Antibody Fv variants against a BrnT family toxin

The binder covers a stretch of strands on a BrnT family toxin, along with neighbouring loops and helices, where hydrophobic side chains lie beside acidic ones. All structures and binding effects here are computed, not measured.

Target sequence: MKSFKIQYDKSKNAANKLKHKGISLAEAEPVFHDECALTLEDNDHDEQRWITLGLDAKGRVLAVAYSYREANVVRIISARLATPSERRAYFQEA

Starting Fv, the first lead: VH: QVQLVQSGAEVKKPGASVKVSCKASGYTFTDYTMNWVRQAPGQGLEWMGEIRADDGKTYYDEKFQGRVTMTRDTSISTAYMELSRLRSDDTAVYYCARSTLWSTNIFEYWGQGTTVTVSS VL: DIQMTQSPSFLSASVGDRVTITCRASQSLFNHLAWYQQKPEKAPKRLIYKASSLQSGVPSRFSGSGSGTEFTLTISSLQPEDFATYYCQQGISRPYTFGQGTKLEIK

Structure prediction before any mutation:
């Protein structure tokens, strides 16, 4: 049974592809099911946001920005390839 | 081998301040975040806040905002937690605990704890 | 703040029993949940991280499951050294909150 729902704006999906090397927000959904995902709360905004590092269906490490709309509903804001340092964090535990 | 060694027990009067130290060894201190967690007698665990060792940036639980100050000295790999205007309900064991800069692997390594007793 | 609710708060069981402890979060953690064991006068010891990953050196009778908002710690065959207090903890959103704890006593 799913424990959460994922939303995104279709127009922002297209904009994300243009801004981030063709990555769509839809391609970010698998990141939220990655058992190895890392999450950081981003407190630098007026609203609460999080960034999750995780694998997509193609095996790429993405950095996915999102917010909660409800307790089990998240809205994806953007998705991009992880930076080299973010990839190192994702593949290292200690 | 990762080790976190805390300063010794403290007895304080209401209104005083306490500063607990946590000396880290066995890893690169500036690559991690140090957290402070307390436990009142017979009670559960309560996260107080964190300090990033690299730049000293802090985040505090709002219930301690204005009374807690977390600092670190990277030259001796040591983190500090200072709690001011102590009350009797601040009596607790205070732990330091290491986390990564990313929060998924929280608190594998804990200090031994520092008992702070606040009594008249 | 993310509220973390454990059930039961208190559990009495016999050596050899299968024990389950549940943890419920007020919002999705995905898999950003840890389980700790704490014995009297000692620091907590991490048993499980990322909801289901067993910490090195922890006996295989301990297991974690769940994702999102519902999580379970299972002890498949309770041993005398397992009586302790158990805490879940979320690592996704500040403040990083713990469940209220489950005290496990031997009958």
């Amino acid at each position: 049974m799913k424990s959460f729902k994922i939303q995104y704006d279709k127009s922002k999906n297209a904009a994300n592809k243009l801004k981030h090397k063709g990555i769509s927000l839809a391609e970010a959904e698998p990141v939220f099911h990655d058992e190895c995902a890392l999450t950081l709360e981003d407190n630098d905004h007026d609203e609460q946001r999080w960034i999750t590092l995780g694998l997509d269906a193609k095996g790429r490490v993405l950095a996915v920005a999102y917010s909660y709309r409800e307790a089990n509903v998240v809205r994806i804001i953007s998705a991009r390839l992880a930076t080299p340092s973010e990839r190192r964090a994702y593949f290292q535990e200690a | 081998q990762v080790q976190l060694v805390q300063s010794g027990a403290e007895v304080k009067k209401p209104g005083a301040s306490v500063k607990v130290s946590c000396k880290a060894s066995g890893y690169t201190f500036t690559d991690y975040t140090m957290n402070w967690v307390r436990q009142a007698p017979g009670q559960g665990l309560e996260w107080m806040g964190e300090i990033r060792a690299d730049d000293g940036k802090t985040y505090y639980d709002e219930k301690f905002q204005g009374r807690v100050t977390m600092t670190r000295d990277t030259s001796i790999s040591t983190a500090y937690m200072e709690l001011s205007r102590l009350r009797s309900d601040d009596t607790a064991v205070y732990y330091c605990a290491r986390s990564t800069l990313w929060s998924t692997n929280i608190f594998e390594y804990w200090g031994q704890g520092t008992t702070v007793t606040v009594s008249s | 703040d993310i509220q973390m609710t454990q059930s039961p708060s208190f559990l009495s069981a016999s050596v050899g029993d299968r024990v389950t402890i549940t943890c419920r979060a007020s919002q999705s953690l995905f898999n950003h949940l840890a389980w700790y064991q704490q014995k009297p006068e000692k620091a907590p010891k991490r048993l499980i991280y990322k909801a289901s990953s067993l910490q090195s050196g922890v006996p295989s009778r301990f297991s974690g499951s769940g994702s999102g908002t519902e999580f379970t710690l299972t002890i498949s065959s309770l041993q005398p050294e397992d009586f302790a207090t158990y805490y879940c903890q979320q690592g996704i959103s500040r403040p990083y909150t713990f469940g209220q704890g489950t005290k496990l006593e031997i009958k």

Numbering runs sequentially along each chain. Binder residues are marked heavy or light, and all others belong to the target.

1. Problem: Does the heavy Trp102Ile variant lose affinity for the target? Solution: Yes, predicted affinity falls sharply. In CDR-H3, the tryptophan rests against Leu38, Leu40, Ile51, Leu53, Glu86 and Ala89. Isoleucine yields no reliable pose, probably because it is too small to cover this largely hydrophobic patch.

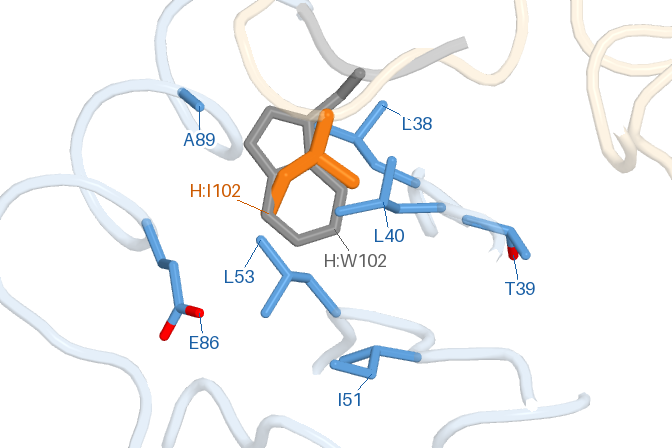
Heavy Trp102Ile near Leu38, Leu40 and Leu53, with the old side chain gray, the new one orange and target residues blue. Only one of the repeated predictions is pictured each time, with dashes for its possible hydrogen bonds; the text counts only contacts that most of the models share.

2. Problem: Would you keep the light Ile92Leu variant or drop it? Solution: Either way; predicted binding hardly shifts, so the current lead stands. This CDR-L3 residue retains its backbone hydrogen bond to Trp50 and trades packing against Thr39 for Trp50 and Tyr68, apparently an even exchange.

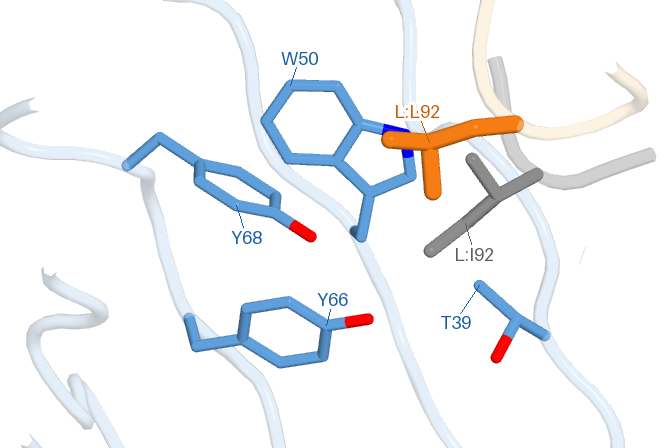
Light Ile92Leu among Thr39, Trp50 and Tyr68.

3. Problem: In the model, does light Phe30Ile tighten or loosen the complex? Solution: Neither; modelled binding is about the same. The CDR-L1 phenylalanine meets an aromatic cluster of Phe4, Phe32 and Tyr66. Isoleucine gives up Tyr66 but still reaches the phenylalanines, which seems sufficient.

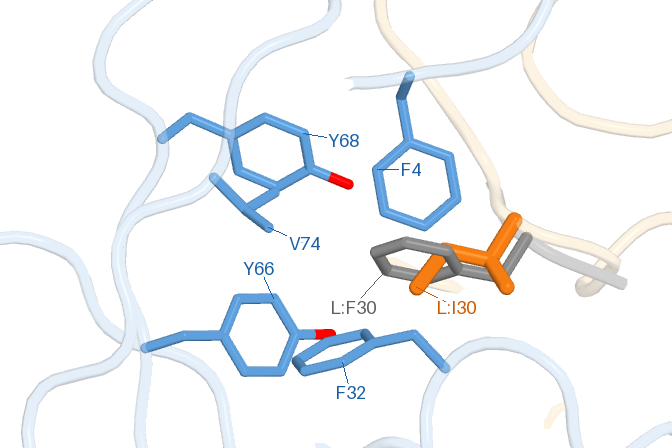
Light Phe30Ile beside Phe4, Phe32 and Tyr66.

4. Problem: Does the light Arg94Ala variant lose affinity? Solution: Yes, it is predicted to bind more weakly. The CDR-L3 arginine hydrogen-bonds with Glu41 and Asn43. The alanine variant cannot be placed confidently, plausibly because a methyl group cannot replace the side chain's share of those bonds.

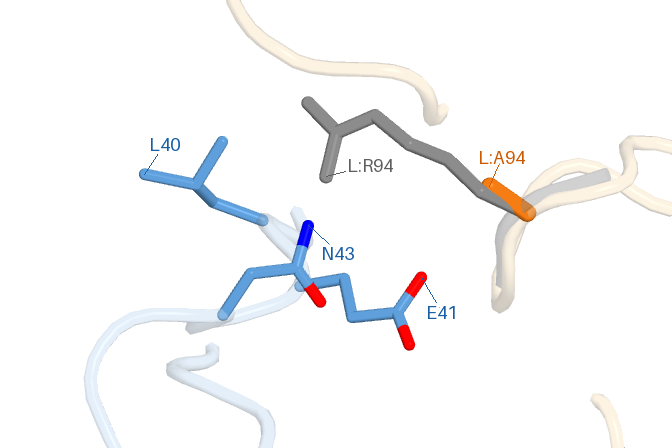
Light Arg94Ala next to Glu41 and Asn43.

5. Problem: Would you keep the light Lys50Val variant or drop it? Solution: Either way; computed binding holds steady, and the lysine stays. From CDR-L2 it only grazes Glu35 and Cys36, and valine grazes Glu35, so little seems to be at stake.

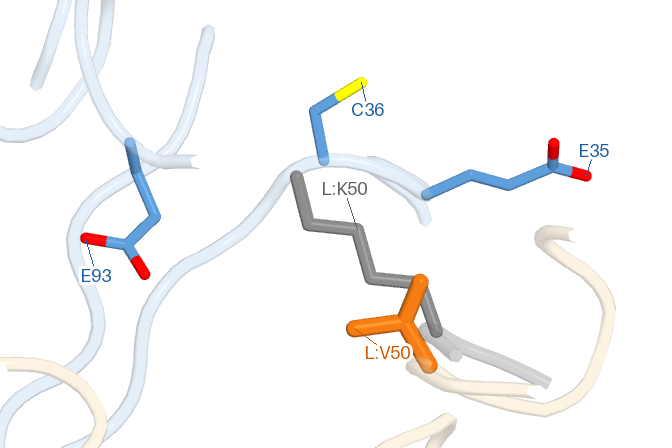
Light Lys50Val near Glu35 and Cys36.

6. Problem: Does light Phe30Val tighten or loosen the modelled complex? Solution: It loosens the modelled complex. Packing against Phe4, Phe32 and Tyr66 gives way to an uncertain pose. Since isoleucine is tolerated, valine, a carbon smaller, may fall just short of the bulk this cluster needs.

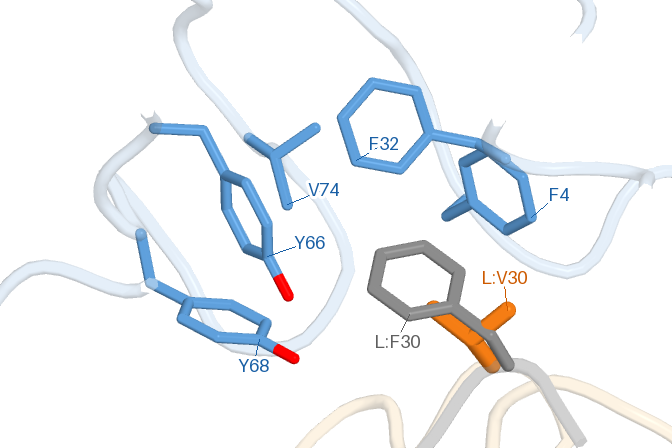
Light Phe30Val, laid onto the earlier design's pose, beside Phe4, Phe32 and Tyr66.

7. Problem: Does the light Ser93Arg variant lose affinity? Solution: Yes, predicted affinity drops. The CDR-L3 serine hydrogen-bonds to Glu41 and lies against Trp50. Arginine gives no dependable pose despite the nearby acid, suggesting that fit matters more here than complementary charge.

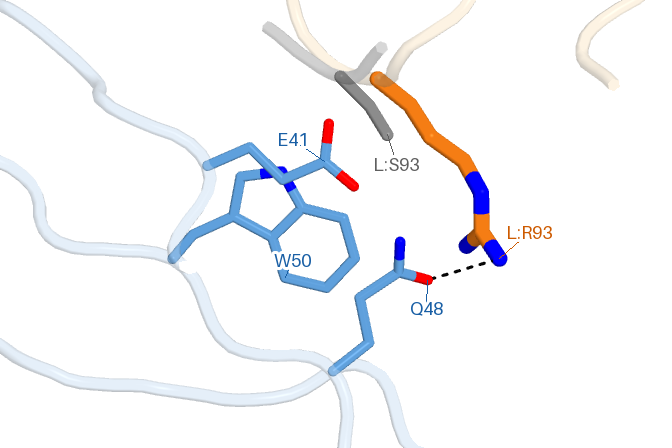
Light Ser93Arg among Glu41, Gln48 and Trp50.

8. Problem: Would you keep the heavy Trp102Met variant or drop it? Solution: Drop it; predicted binding suffers greatly, and the pose is uncertain. Methionine is hydrophobic and flexible, but the patch around Leu38, Leu40 and Leu53 appears to need tryptophan's broad, rigid ring system.

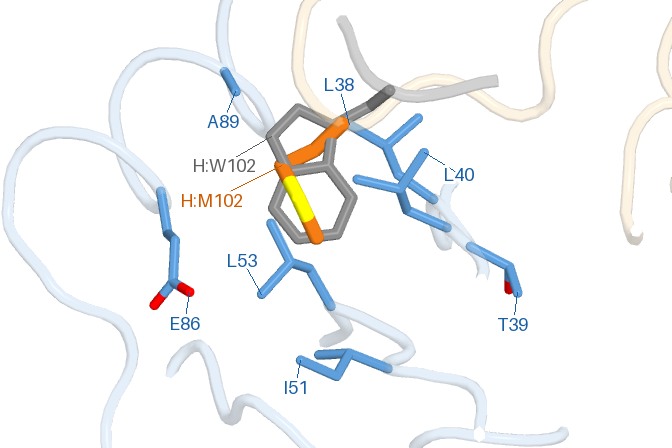
Heavy Trp102Met near Leu38, Leu40 and Leu53.

9. Problem: Do heavy Trp102Leu and light Phe30Leu together tighten or loosen the complex? Solution: They loosen it in the model, leaving no trustworthy pose. Rings disappear from both the leucine-rich patch and the aromatic cluster. Earlier variants cast suspicion on the heavy mutation, but neither leucine is tested alone.

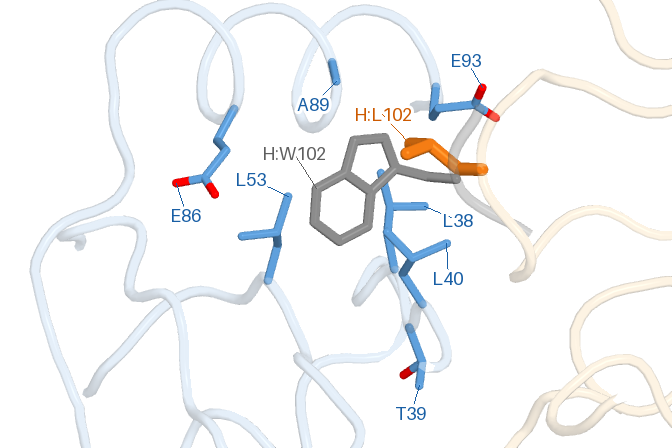
Heavy Trp102Leu near Leu38, Leu40 and Leu53.

10. Problem: Does the light His32Asn variant lose affinity? Solution: No, predicted affinity rises greatly, and this becomes the current lead. Asparagine in CDR-L1 keeps histidine's hydrogen bond to Thr39 without its packing there. Elsewhere, heavy Thr100 gains packing and a hydrogen bond with Glu93, and light Asn31 bonds to the Ala37 backbone. The smaller side chain may let the loops settle closer.

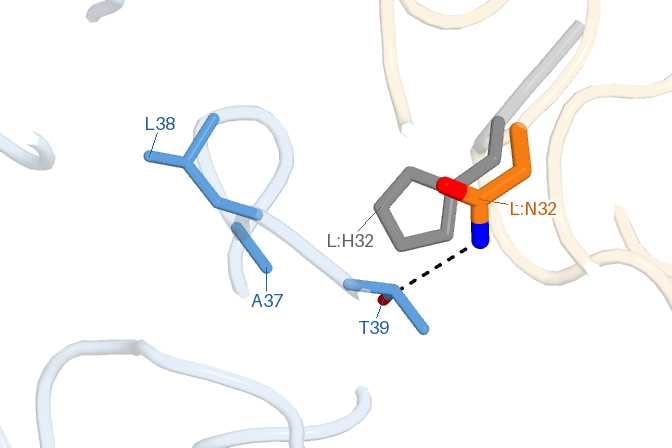
Light His32Asn beside Ala37, Leu38 and Thr39.

11. Problem: Would you keep the light Ile92Trp variant or drop it? Solution: Drop it; computed binding suffers. Isoleucine now contacts Thr39, Trp50 and Tyr68, and tryptophan adds Tyr66. However, heavy Thr100 loses Glu93 and light Gln27 loses Tyr68, as though the bulky ring displaces other parts of the interface.

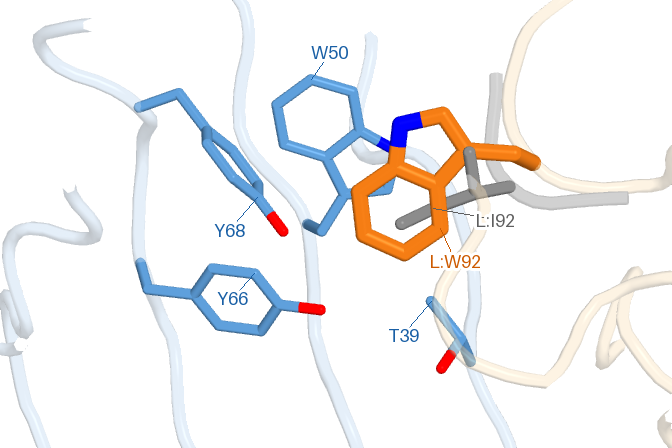
Light Ile92Trp among Trp50, Tyr66 and Tyr68.

12. Problem: In the current lead, does light Ile92Leu tighten or loosen the complex? Solution: It tightens the modelled complex and is carried forward. Leucine keeps Trp50 and Tyr68 but releases Thr39, which light Asn32 now nestles against. Light Ser93 swaps Trp50 packing for a hydrogen bond to Glu41. The same mutation is neutral alongside light His32, so its value seems to depend on that residue.

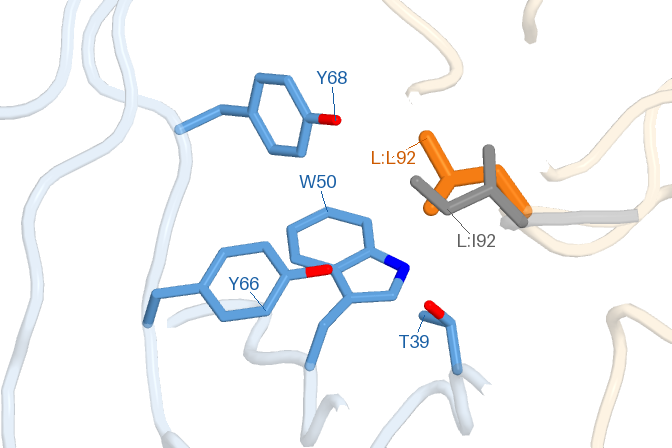
Light Ile92Leu among Thr39, Trp50 and Tyr68.

13. Problem: Does the light Ser52Asp variant lose affinity? Solution: No, predicted affinity is preserved, and the current lead stands. The CDR-L2 serine only brushes Glu35. Aspartate puts a like charge nearby, but water may screen the repulsion at this peripheral position.

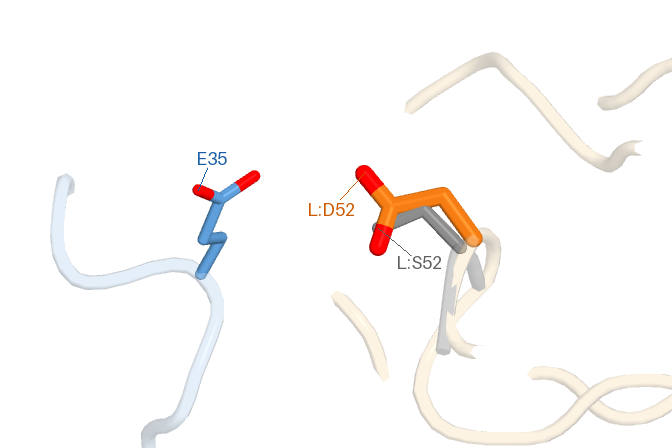
Light Ser52Asp near Glu35.

14. Problem: Would you keep the light Ser28Asn variant or drop it? Solution: Either way; expected binding scarcely moves, and serine stays. This CDR-L1 position keeps its backbone hydrogen bonds to Tyr68 and Ala71. Asparagine exchanges contact with Phe4 for packing and a hydrogen bond with Asn72, apparently of similar worth.

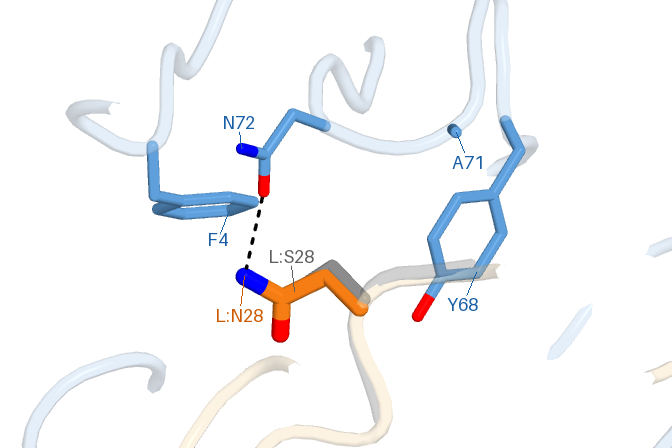
Light Ser28Asn near Phe4, Ala71 and Asn72.

15. Problem: Do heavy Leu101Phe and heavy Ser103Ile tighten or loosen the complex? Solution: These CDR-H3 mutations loosen the modelled complex. Phenylalanine, like leucine, merely skims Leu40. Isoleucine presses against Thr39 and Leu40 but lacks serine's side-chain hydrogen bond to the Thr39 backbone. The salt bridge from heavy Lys57 to Asp44 and the bond from light Ser93 to Glu41 also vanish. Polar losses may outweigh the added packing, though neither mutation can be blamed alone.

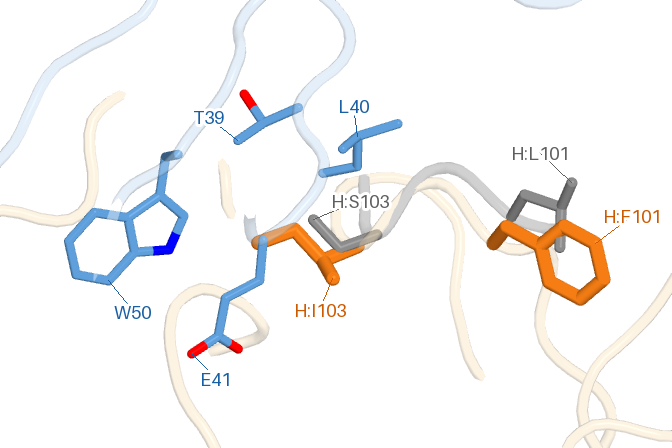
Heavy Ser103Ile and heavy Leu101Phe beside Thr39 and Leu40.

16. Problem: Does the variant with light Ser28Trp and light Ser52Lys lose affinity? Solution: No, it gains predicted affinity and becomes the current lead. Tryptophan retains the backbone bonds and Phe4 contact while spreading over Met1, Lys2, Ser3 and Asn72. Lysine turns a glancing contact with Glu35 into a salt bridge. Both look helpful, but their contributions cannot be separated.

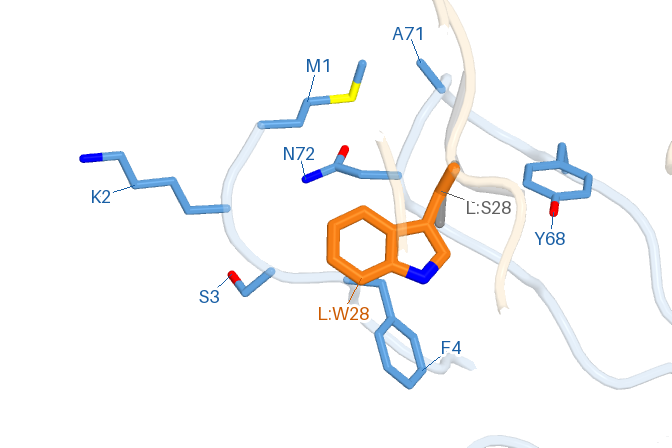
Light Ser28Trp beside Met1, Lys2, Ser3, Phe4 and Asn72.

17. Problem: Would you keep or drop the variant with heavy Thr104Gln and light Leu92Trp? Solution: Drop it; predicted binding suffers severely. Glutamine in CDR-H3 keeps threonine's bond to the Thr39 backbone but loses its packing against Leu38. Tryptophan adds contact with Thr39 and Tyr66 and a hydrogen bond to Tyr68. Yet heavy Thr100 loses its Glu93 bond, heavy Trp102 leaves Ile51, and light Trp28 leaves Met1. Crowding is plausible, as in variant 11, though either mutation may contribute.

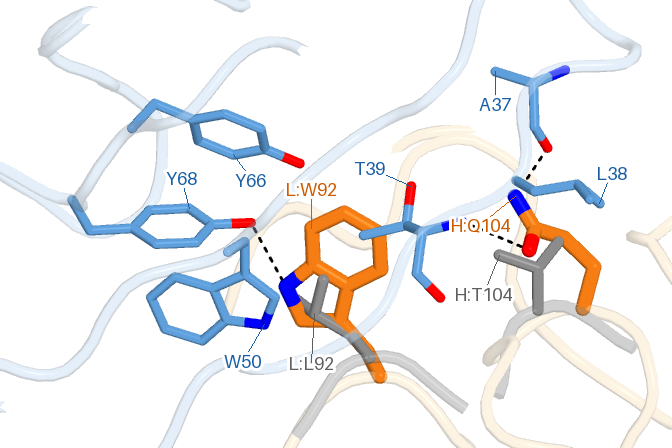
Light Leu92Trp and heavy Thr104Gln near Leu38, Thr39, Trp50 and Tyr68.

The best design overall is variant 16, which carries light Ser28Trp, light His32Asn, light Ser52Lys and light Ile92Leu. It is predicted to bind far better than the start, with a confidently modelled interface.

Final Fv: VH: QVQLVQSGAEVKKPGASVKVSCKASGYTFTDYTMNWVRQAPGQGLEWMGEIRADDGKTYYDEKFQGRVTMTRDTSISTAYMELSRLRSDDTAVYYCARSTLWSTNIFEYWGQGTTVTVSS VL: DIQMTQSPSFLSASVGDRVTITCRASQWLFNNLAWYQQKPEKAPKRLIYKAKSLQSGVPSRFSGSGSGTEFTLTISSLQPEDFATYYCQQGLSRPYTFGQGTKLEIK

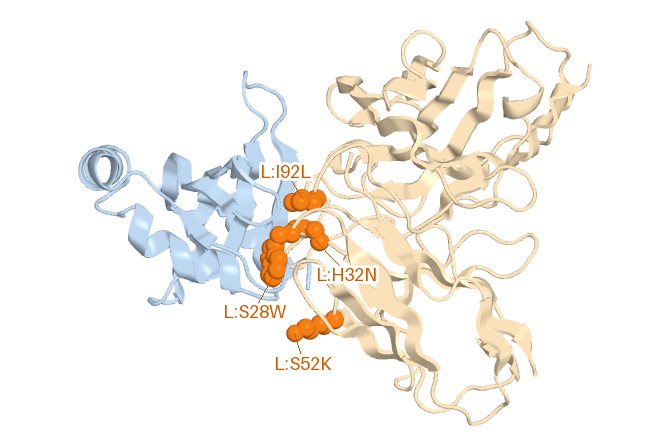
The final complex, with the target pale blue, the binder pale orange and side chains that differ from the start as orange spheres.

For this target, the predictions favor tryptophan at heavy 102 on the leucine-rich patch, and phenylalanine or isoleucine at light 30 against Phe4 and Phe32. Along the stretch from Thr39 to Asn43 they favor hydrogen bonding from light Asn32, light Ser93 and light Arg94, and probably from heavy Ser103 and heavy Thr104, which change only in paired mutations. With light Asn32 present, leucine suits light 92. At the edges, light Trp28 over the target's N-terminus and light Lys52 beside Glu35 are favored as a pair.

The predictions argue against aliphatic replacements at heavy 102, valine at light 30, tryptophan at light 92, arginine at light 93 and alanine at light 94. They favor added bulk only where the rest of the interface stays largely intact.